The target is the nucleoid-associated protein EDE15_0367.

Target sequence: MDFSDLGKMKEMMGQARQMQEQMERKLSETVVEASSGGGVVTVRMNGKKEVLRLKIEASAIGSAGSDLELLEDLITAAVNEAGRRADEAIKASVAGMMGGLGLPDLPGLR

Starting minibinder sequence: SPLAQWRRSMARGMREVIESLERKLRSAQRRGAPRAEVERLKSDTKESKAMFKEFLVNSKVLVARYDGAIERRDANMRAAGRDPDAAANN

Predicted starting complex, target first:
Amino acid sequence: MDFSDLGKMKEMMGQARQMQEQMERKLSETVVEASSGGGVVTVRMNGKKEVLRLKIEASAIGSAGSDLELLEDLITAAVNEAGRRADEAIKASVAGMMGGLGLPDLPGLR
Amino acid sequence: SPLAQWRRSMARGMREVIESLERKLRSAQRRGAPRAEVERLKSDTKESKAMFKEFLVNSKVLVARYDGAIERRDANMRAAGRDPDAAANN
């Protein structure tokens, strides 16, 4: 009996599932932080782009009446910057993981 | 991307396994092989195709998530006047 065909398929699926699990773990474990308004709004975000924490300093509340649009702008800015940092961190994390697989060291990859 | 290349390589390998199973099934049917052998080959082929479909779905999401992050990083670097491809050699 030749187990090589189905056995090969199962082995390849196992490798694929392991890669996916490692990537999902890396995305969840990668955390970044960004602030706007000199620290008035701070956002923590993971590599899956989930906002883990939104913190607004009490000083922003004191100006909320006439400045609600400013607070909304600061929140937007902090979230967008956190997203940018998450993208950078994801590339660095995956590059480290893929580096163990013998990828070529070509100009522009680093 | 490295993940897209990996996905293509894995997909090619999985397809080759399925094609091998299909050739063995056709050969067994032509030879009049025992029913147990034919049913096993049918089952293995069906199982392999199901695994292949699962792989295509899951790996597409994985590649899209990673490649999307790389594209956004590269766009951000270019907007800041940096060359993503040259960063390692500066």

All structures and outcomes here are computed, and none was measured by experiment.

Round 1 tries L3Y+D85S, and the variant is likely to bind about as well as the starting design. In binder helix 1, Leu3 touches target Met98, while the larger Tyr3 also reaches Met23 and Val94, and the binder shifts position. Binder residue 85, in helix 3, has no lasting target contact as Asp or Ser. The wider reach brings no evident gain, so the starting design remains the template, the best design so far on which new swaps are made.

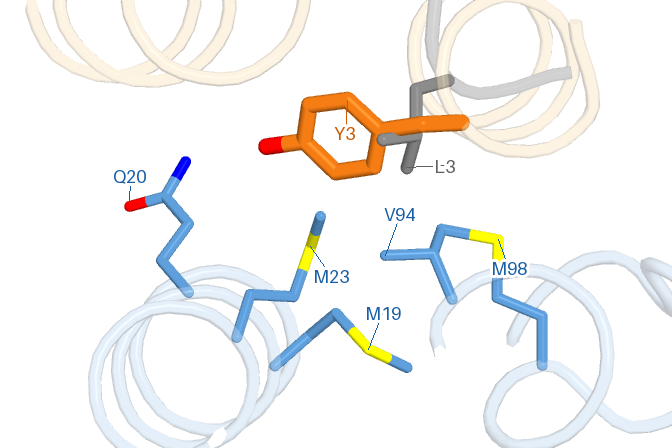
L3Y, with the old side chain in gray, the new one in orange and target Met19, Gln20, Met23, Val94 and Met98 in blue. Throughout, dashed lines are the polar contacts of just the one model drawn; the text follows the consensus of the predictions, so the two can differ.

Round 2 compares Y66I with the template, and the computed outcome is positive for binding. Tyr66, in binder helix 2, rests against target Val94. Ile66 keeps that contact and adds Met23 and Leu27, although binder Lys24 loses its salt bridge to target Asp2. A compact, branched hydrocarbon probably fits this nonpolar cluster better than a long ring with a polar tip. Y66I is carried forward.

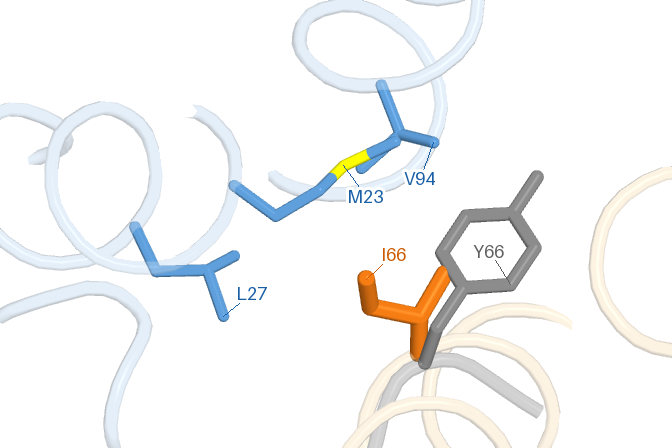
Y66I beside target Met23, Leu27 and Val94.

Engineered into the template in round 3, L62M+R73E is predicted to tighten binding. Both positions lie in binder helix 2. Leu62 touches target Gln20 and Met23, and the more flexible Met62 extends to Met19 as well. Binder residue 73 lies against target Asp87, Glu88 and Lys91 either way, but Arg puts a like charge near Lys91, whereas Glu puts one near Glu88. The gain could come from the added packing, the charge reversal or both, and the two swaps enter the template together.

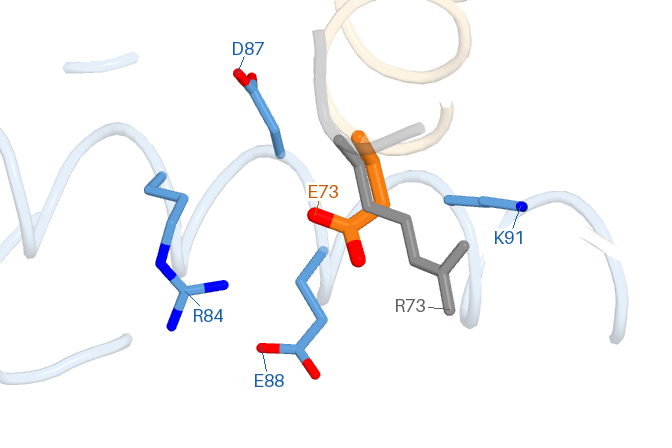
R73E among target Arg84, Asp87, Glu88 and Lys91.

Where A69I is made, in round 4, the binder's predicted affinity climbs. Ala69 and Ile69, in helix 2, both meet target Asp87 and Ile90, so the larger side chain probably fills the same space more fully. Elsewhere, binder Leu3 gains target Met23 and binder Ile70 gains target Val94, while binder Arg72 stops packing against target Asp87. The template takes on A69I.

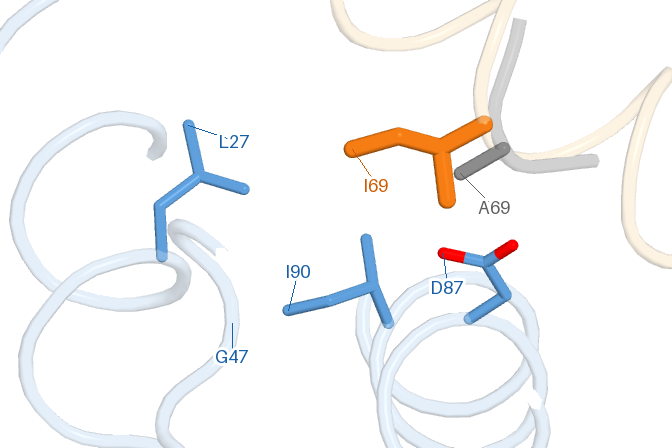
A69I with target Leu27, Gly47, Asp87 and Ile90.

In round 5, the S9P variant is modelled to be about as good a binder as the template. Ser9, in binder helix 1, only grazes target Pro104. Pro9 settles against Leu109 in a target loop, while binder Ile70 loses its contact with target Val94. Proline usually strains a helix, but no net cost shows here. The template keeps Ser9.

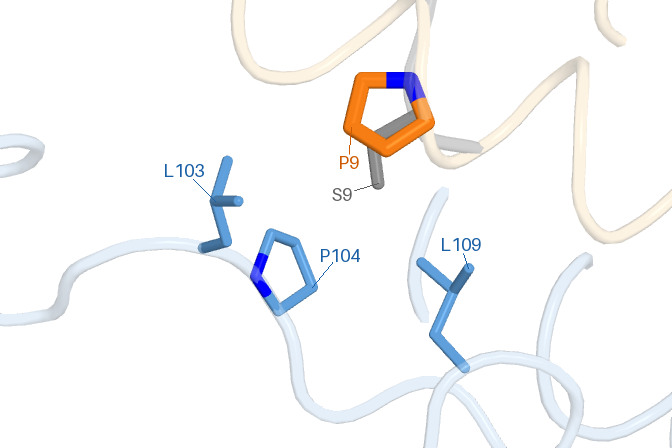
S9P near target Leu103, Pro104 and Leu109.

Were the binder to take on E47F+F52V, as in round 6, the expected result would be essentially no change in binding. Glu47, in helix 2, touches target Leu6 and forms a salt bridge with Lys10. Phe47 lies against both but cannot pair charges, and binder Met51 loses its contact with that lysine. Binder residue 52 merely brushes target Met9 as either Phe or Val. New nonpolar contact may offset the lost salt bridge, and neither swap is kept.

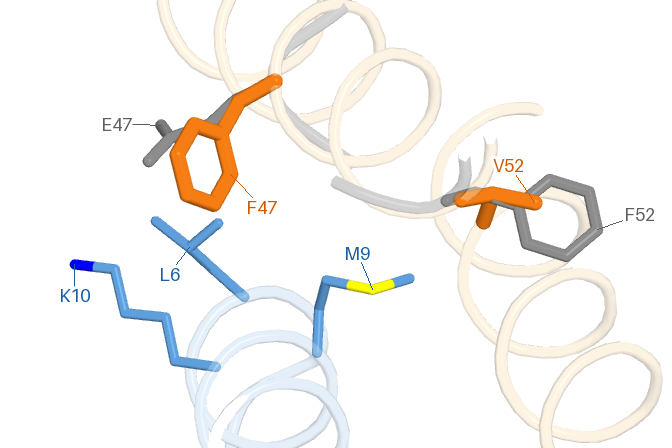
E47F+F52V alongside target Leu6, Met9 and Lys10.

The I18N variant of round 7 is likely to bind the target about as well as the template. Ile18, in binder helix 1, makes only glancing contact with target Met9, and Asn18 does the same. The position seems too peripheral for a change from nonpolar to polar to matter much. Ile18 stays.

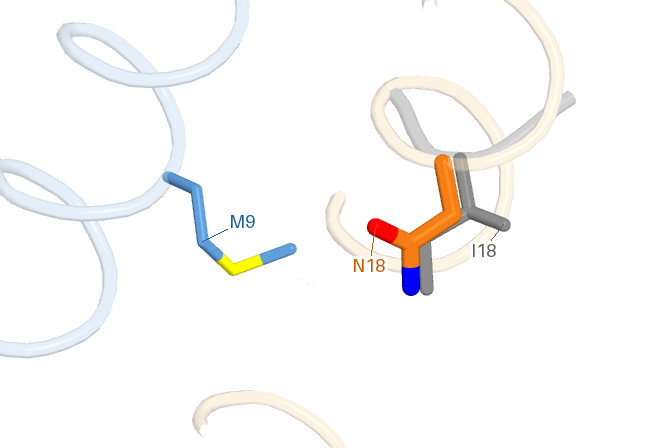
I18N next to target Met9.

Round 8 sets I66N against the template, and the computed outcome is negative for binding. Binder Ile66 spans target Met23, Leu27 and Val94, whereas Asn66 holds only Val94. A new contact between binder Leu3 and target Val94 does not make up the difference. Asn, like the original Tyr, is partly polar and misses Met23 and Leu27, which suggests that this site rewards an aliphatic side chain able to bridge the cluster. The template retains Ile66.

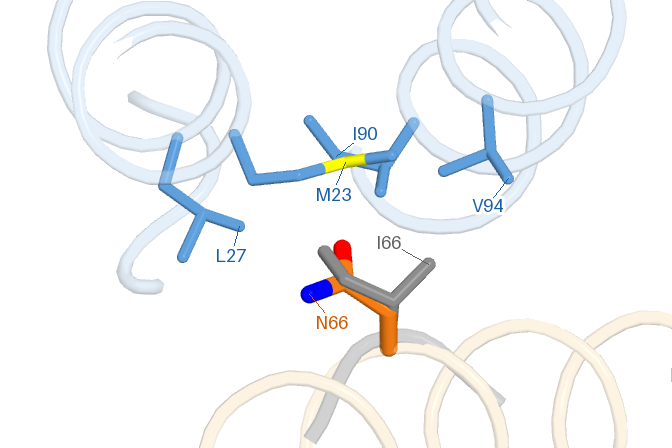
I66N facing target Met23, Leu27, Ile90 and Val94.

Built into the template in round 9, V17I is predicted to preserve binding. Val17, in binder helix 1, sits against target Asp5, Lys8 and Met9, and Ile17 has the same neighbours. Both side chains are branched and nonpolar, and the extra carbon apparently finds nothing more to hold. The swap is not carried forward.

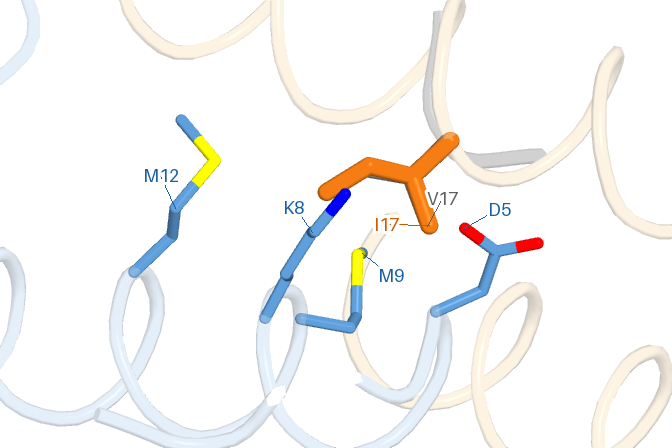
V17I with target Asp5, Lys8, Met9 and Met12.

With S9L in round 10, the binder's modelled affinity holds steady. Where binder Ser9 skims target Pro104, Leu9 rests on Leu103, and binder Ile18 gains firmer contact with target Met9. As with proline at this position, nonpolar contact near the target's C-terminus brings no clear benefit, perhaps because that stretch is mobile. Ser9 again stays.

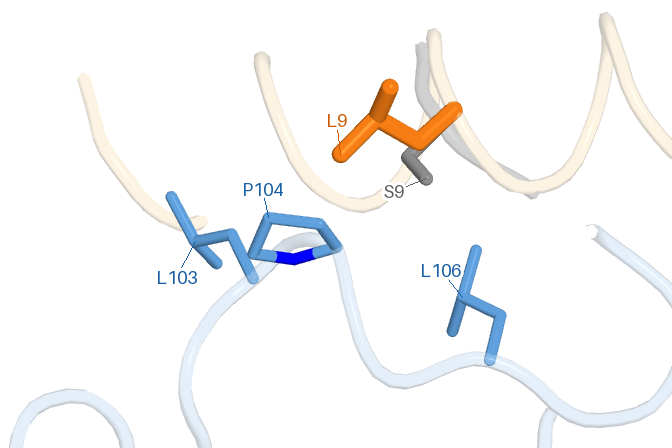
S9L near target Leu103, Pro104 and Leu106.

In round 11, the E73A+D85R variant is predicted to be a better binder than the template. In the current template, binder Glu73 forms a salt bridge with target Arg84 but also sits close to the negative Glu88. Ala73 gives up the bridge and removes the repulsion while still touching target Asp87, Glu88 and Lys91. Binder residue 85 has no steady partner on the target before or after.

Around them, binder Met77 now touches target Glu88, and binder Arg82 pairs with that glutamate and is no longer close to target Arg84. Binder Arg72 regains its packing against target Asp87, while binder Ile70 loses target Val94. A small, neutral residue 73 plausibly lets its neighbours settle onto this charged patch, though an indirect effect of Arg85 cannot be excluded. Both swaps join the template.

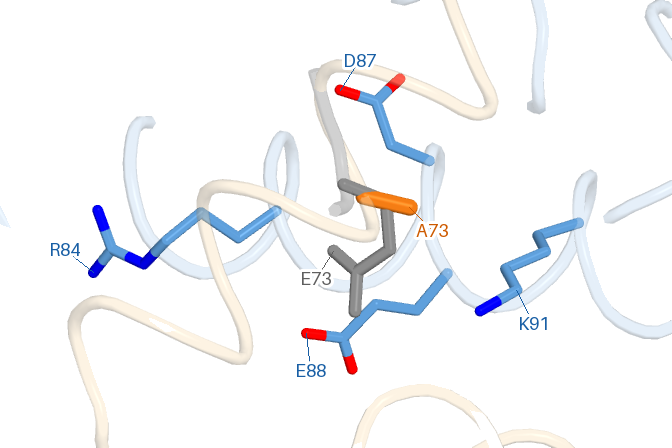
E73A among target Arg84, Asp87, Glu88 and Lys91.

If the binder took on S20E+E54A, the swaps of round 12, the computed result would be much the same binding. Ser20, in helix 1, forms a hydrogen bond to target Asp5, which Glu20 hardly reaches. Glu54, in binder helix 2, lies on target Met13 and pairs with Arg17, and Ala54 loses both. The contacts do not explain why these losses are tolerated. The template is unchanged.

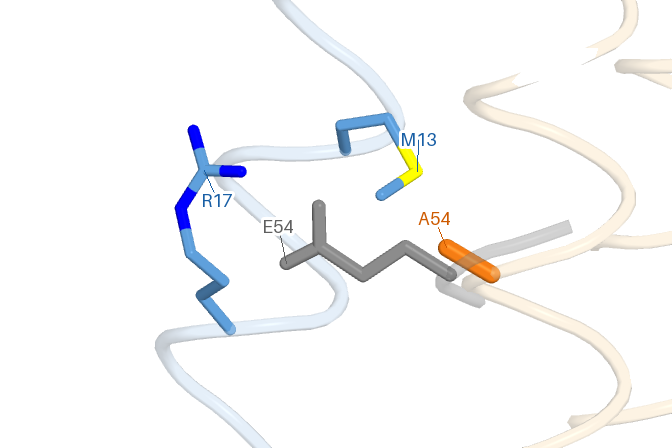
E54A opposite target Met13 and Arg17.

Round 13 tries D44F, a variant likely to bind about as avidly as the template. Asp44, in binder helix 2, touches target Leu6, and Phe44 adds target Phe3. An aromatic ring is a reasonable match for these nonpolar residues, but contact so near the end of the target chain may be worth little. Asp44 is retained.

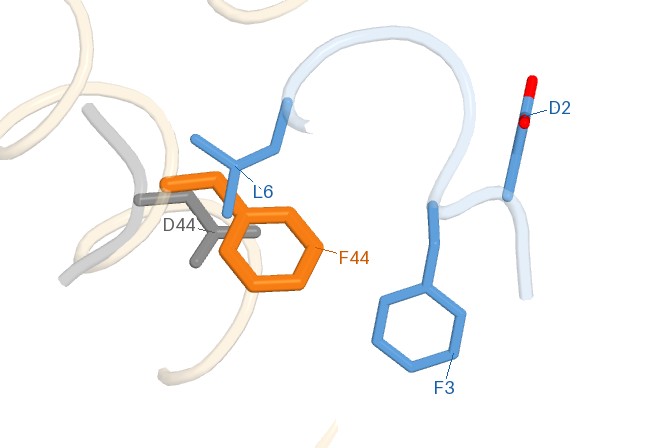
D44F beside target Asp2, Phe3 and Leu6.

Round 14 weighs D44E against the template, and the computed outcome is flat for binding. Binder Glu44 keeps the negative charge on a longer side chain and touches target Leu6 just as Asp44 does. With Asp, Glu and Phe all faring alike, the position appears insensitive to both size and charge. The swap is left out.

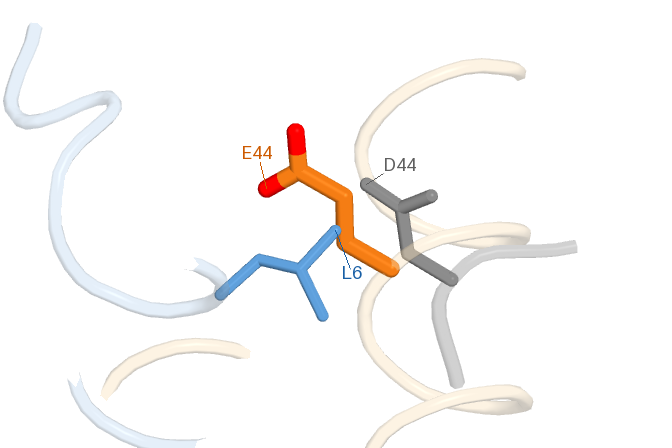
D44E beside target Leu6.

Introduced in round 15, R12S is expected to preserve binding to the target. Neither Arg12 nor Ser12, in binder helix 1, makes a persistent target contact, which probably explains why the charge is dispensable. Binder Trp6 gains a hydrogen bond to the backbone of target Pro107, without evident benefit. The template keeps Arg12.

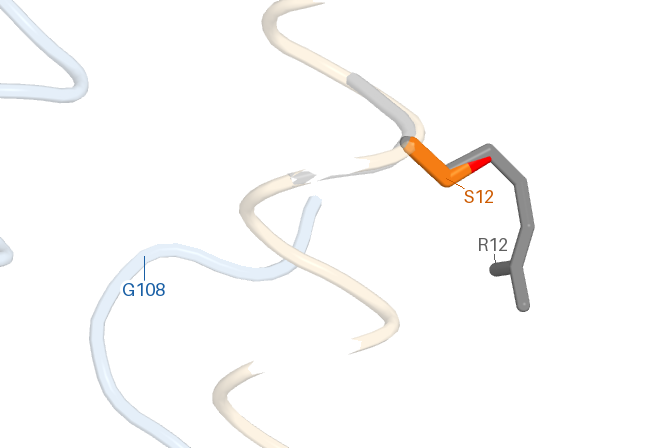
R12S with target Gly108.

Where W6L+A73K is made, in round 16, the binder's predicted affinity falls sharply. Trp6, in helix 1, covers target Ala16, Met19 and Leu106, while the smaller Leu touches Met19 and Met98. Binder Lys73 keeps only target Glu88, losing the contacts that Ala73 makes with Asp87 and Lys91. The whole binder shifts: its Met10 moves from target Met12 to Met19, its Met62 moves from target Met19 to Glu24, and its Leu3 leaves target Met98.

Losing the broad indole ring may remove an anchor, and a long positive side chain at 73 may sit poorly near target Lys91, as the original Arg perhaps does. Neither swap is tested alone, so the loss cannot be assigned to one of them. Both are dropped.

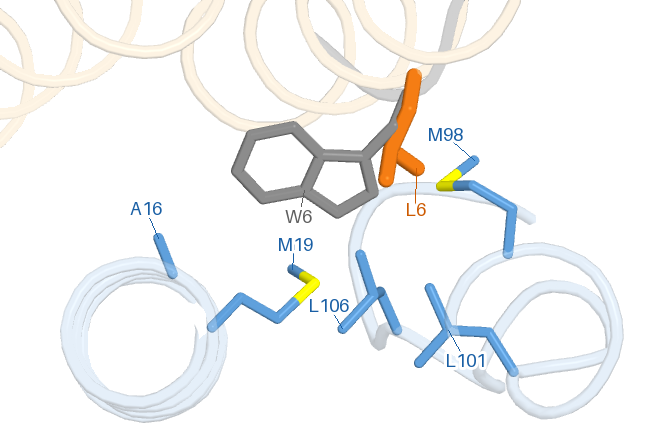
W6L amid target Ala16, Met19, Met98, Leu101 and Leu106.

In round 17, the M10V+G13M variant is computed to be about as good a binder as the template. In binder helix 1, Met10 lies against target Met12 and Ala16, and the shorter Val10 holds neither. Binder residue 13 only skims target Met12, whether Gly or Met. Methionine favors a helix more than glycine does, which might offset the lost packing, but the contacts alone do not account for the result. Neither swap is adopted.

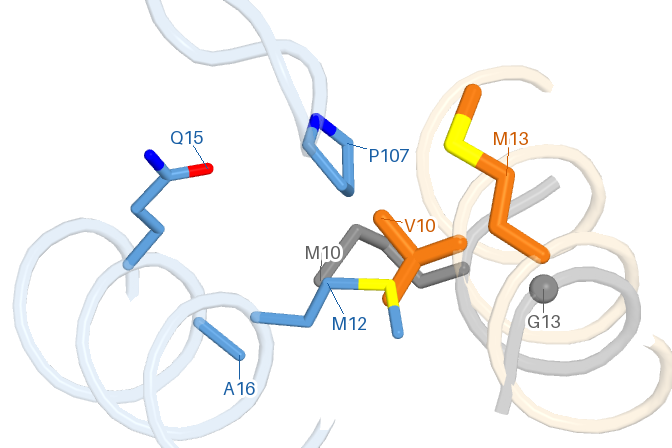
M10V+G13M near target Met12, Gln15, Ala16 and Pro107.

The best design overall is the template from round 11, which differs from the start by L62M+Y66I+A69I+R73A+D85R. It is predicted to bind far better than the starting design, and its interface is modelled with confidence.

Final sequence: SPLAQWRRSMARGMREVIESLERKLRSAQRRGAPRAEVERLKSDTKESKAMFKEFLVNSKVMVARIDGIIERADANMRAAGRDPRAAANN

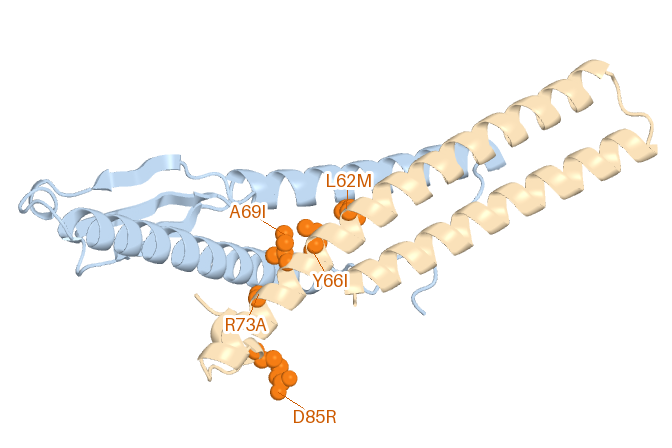
The whole final complex, with the target in pale blue, the binder in pale orange and the side chains that differ from the start as orange spheres.

The predictions favor a binder that lays nonpolar side chains along the target's methionine-rich helical surface. The clearest preferences are in binder helix 2: Ile66 to span target Met23, Leu27 and Val94, and Ile in place of Ala at 69, against target Asp87 and Ile90. A flexible Met62, a small neutral Ala73 and a large aromatic Trp6 also appear favorable, though each is tested only alongside another swap. Binder Met14, Met51 and Phe55 cover the target from Met9 to Ala16, and binder Lys24, Arg65, Arg72, Asp74 and Arg82 pair with target Asp5, Glu24, Asp87, Lys91 and Glu88 respectively, but none of these positions is varied.

The swaps tried at binder positions 3, 9, 10, 12, 13, 17, 18, 20, 44, 47, 52 and 54 leave predicted binding about the same, so extra bulk toward the ends of the target chain seems to offer little. The predictions argue against Asn or Tyr at 66 and against combining Leu at 6 with Lys at 73. More tentatively, they disfavor a long charged side chain of either sign at 73, where the target presents both positive and negative charges.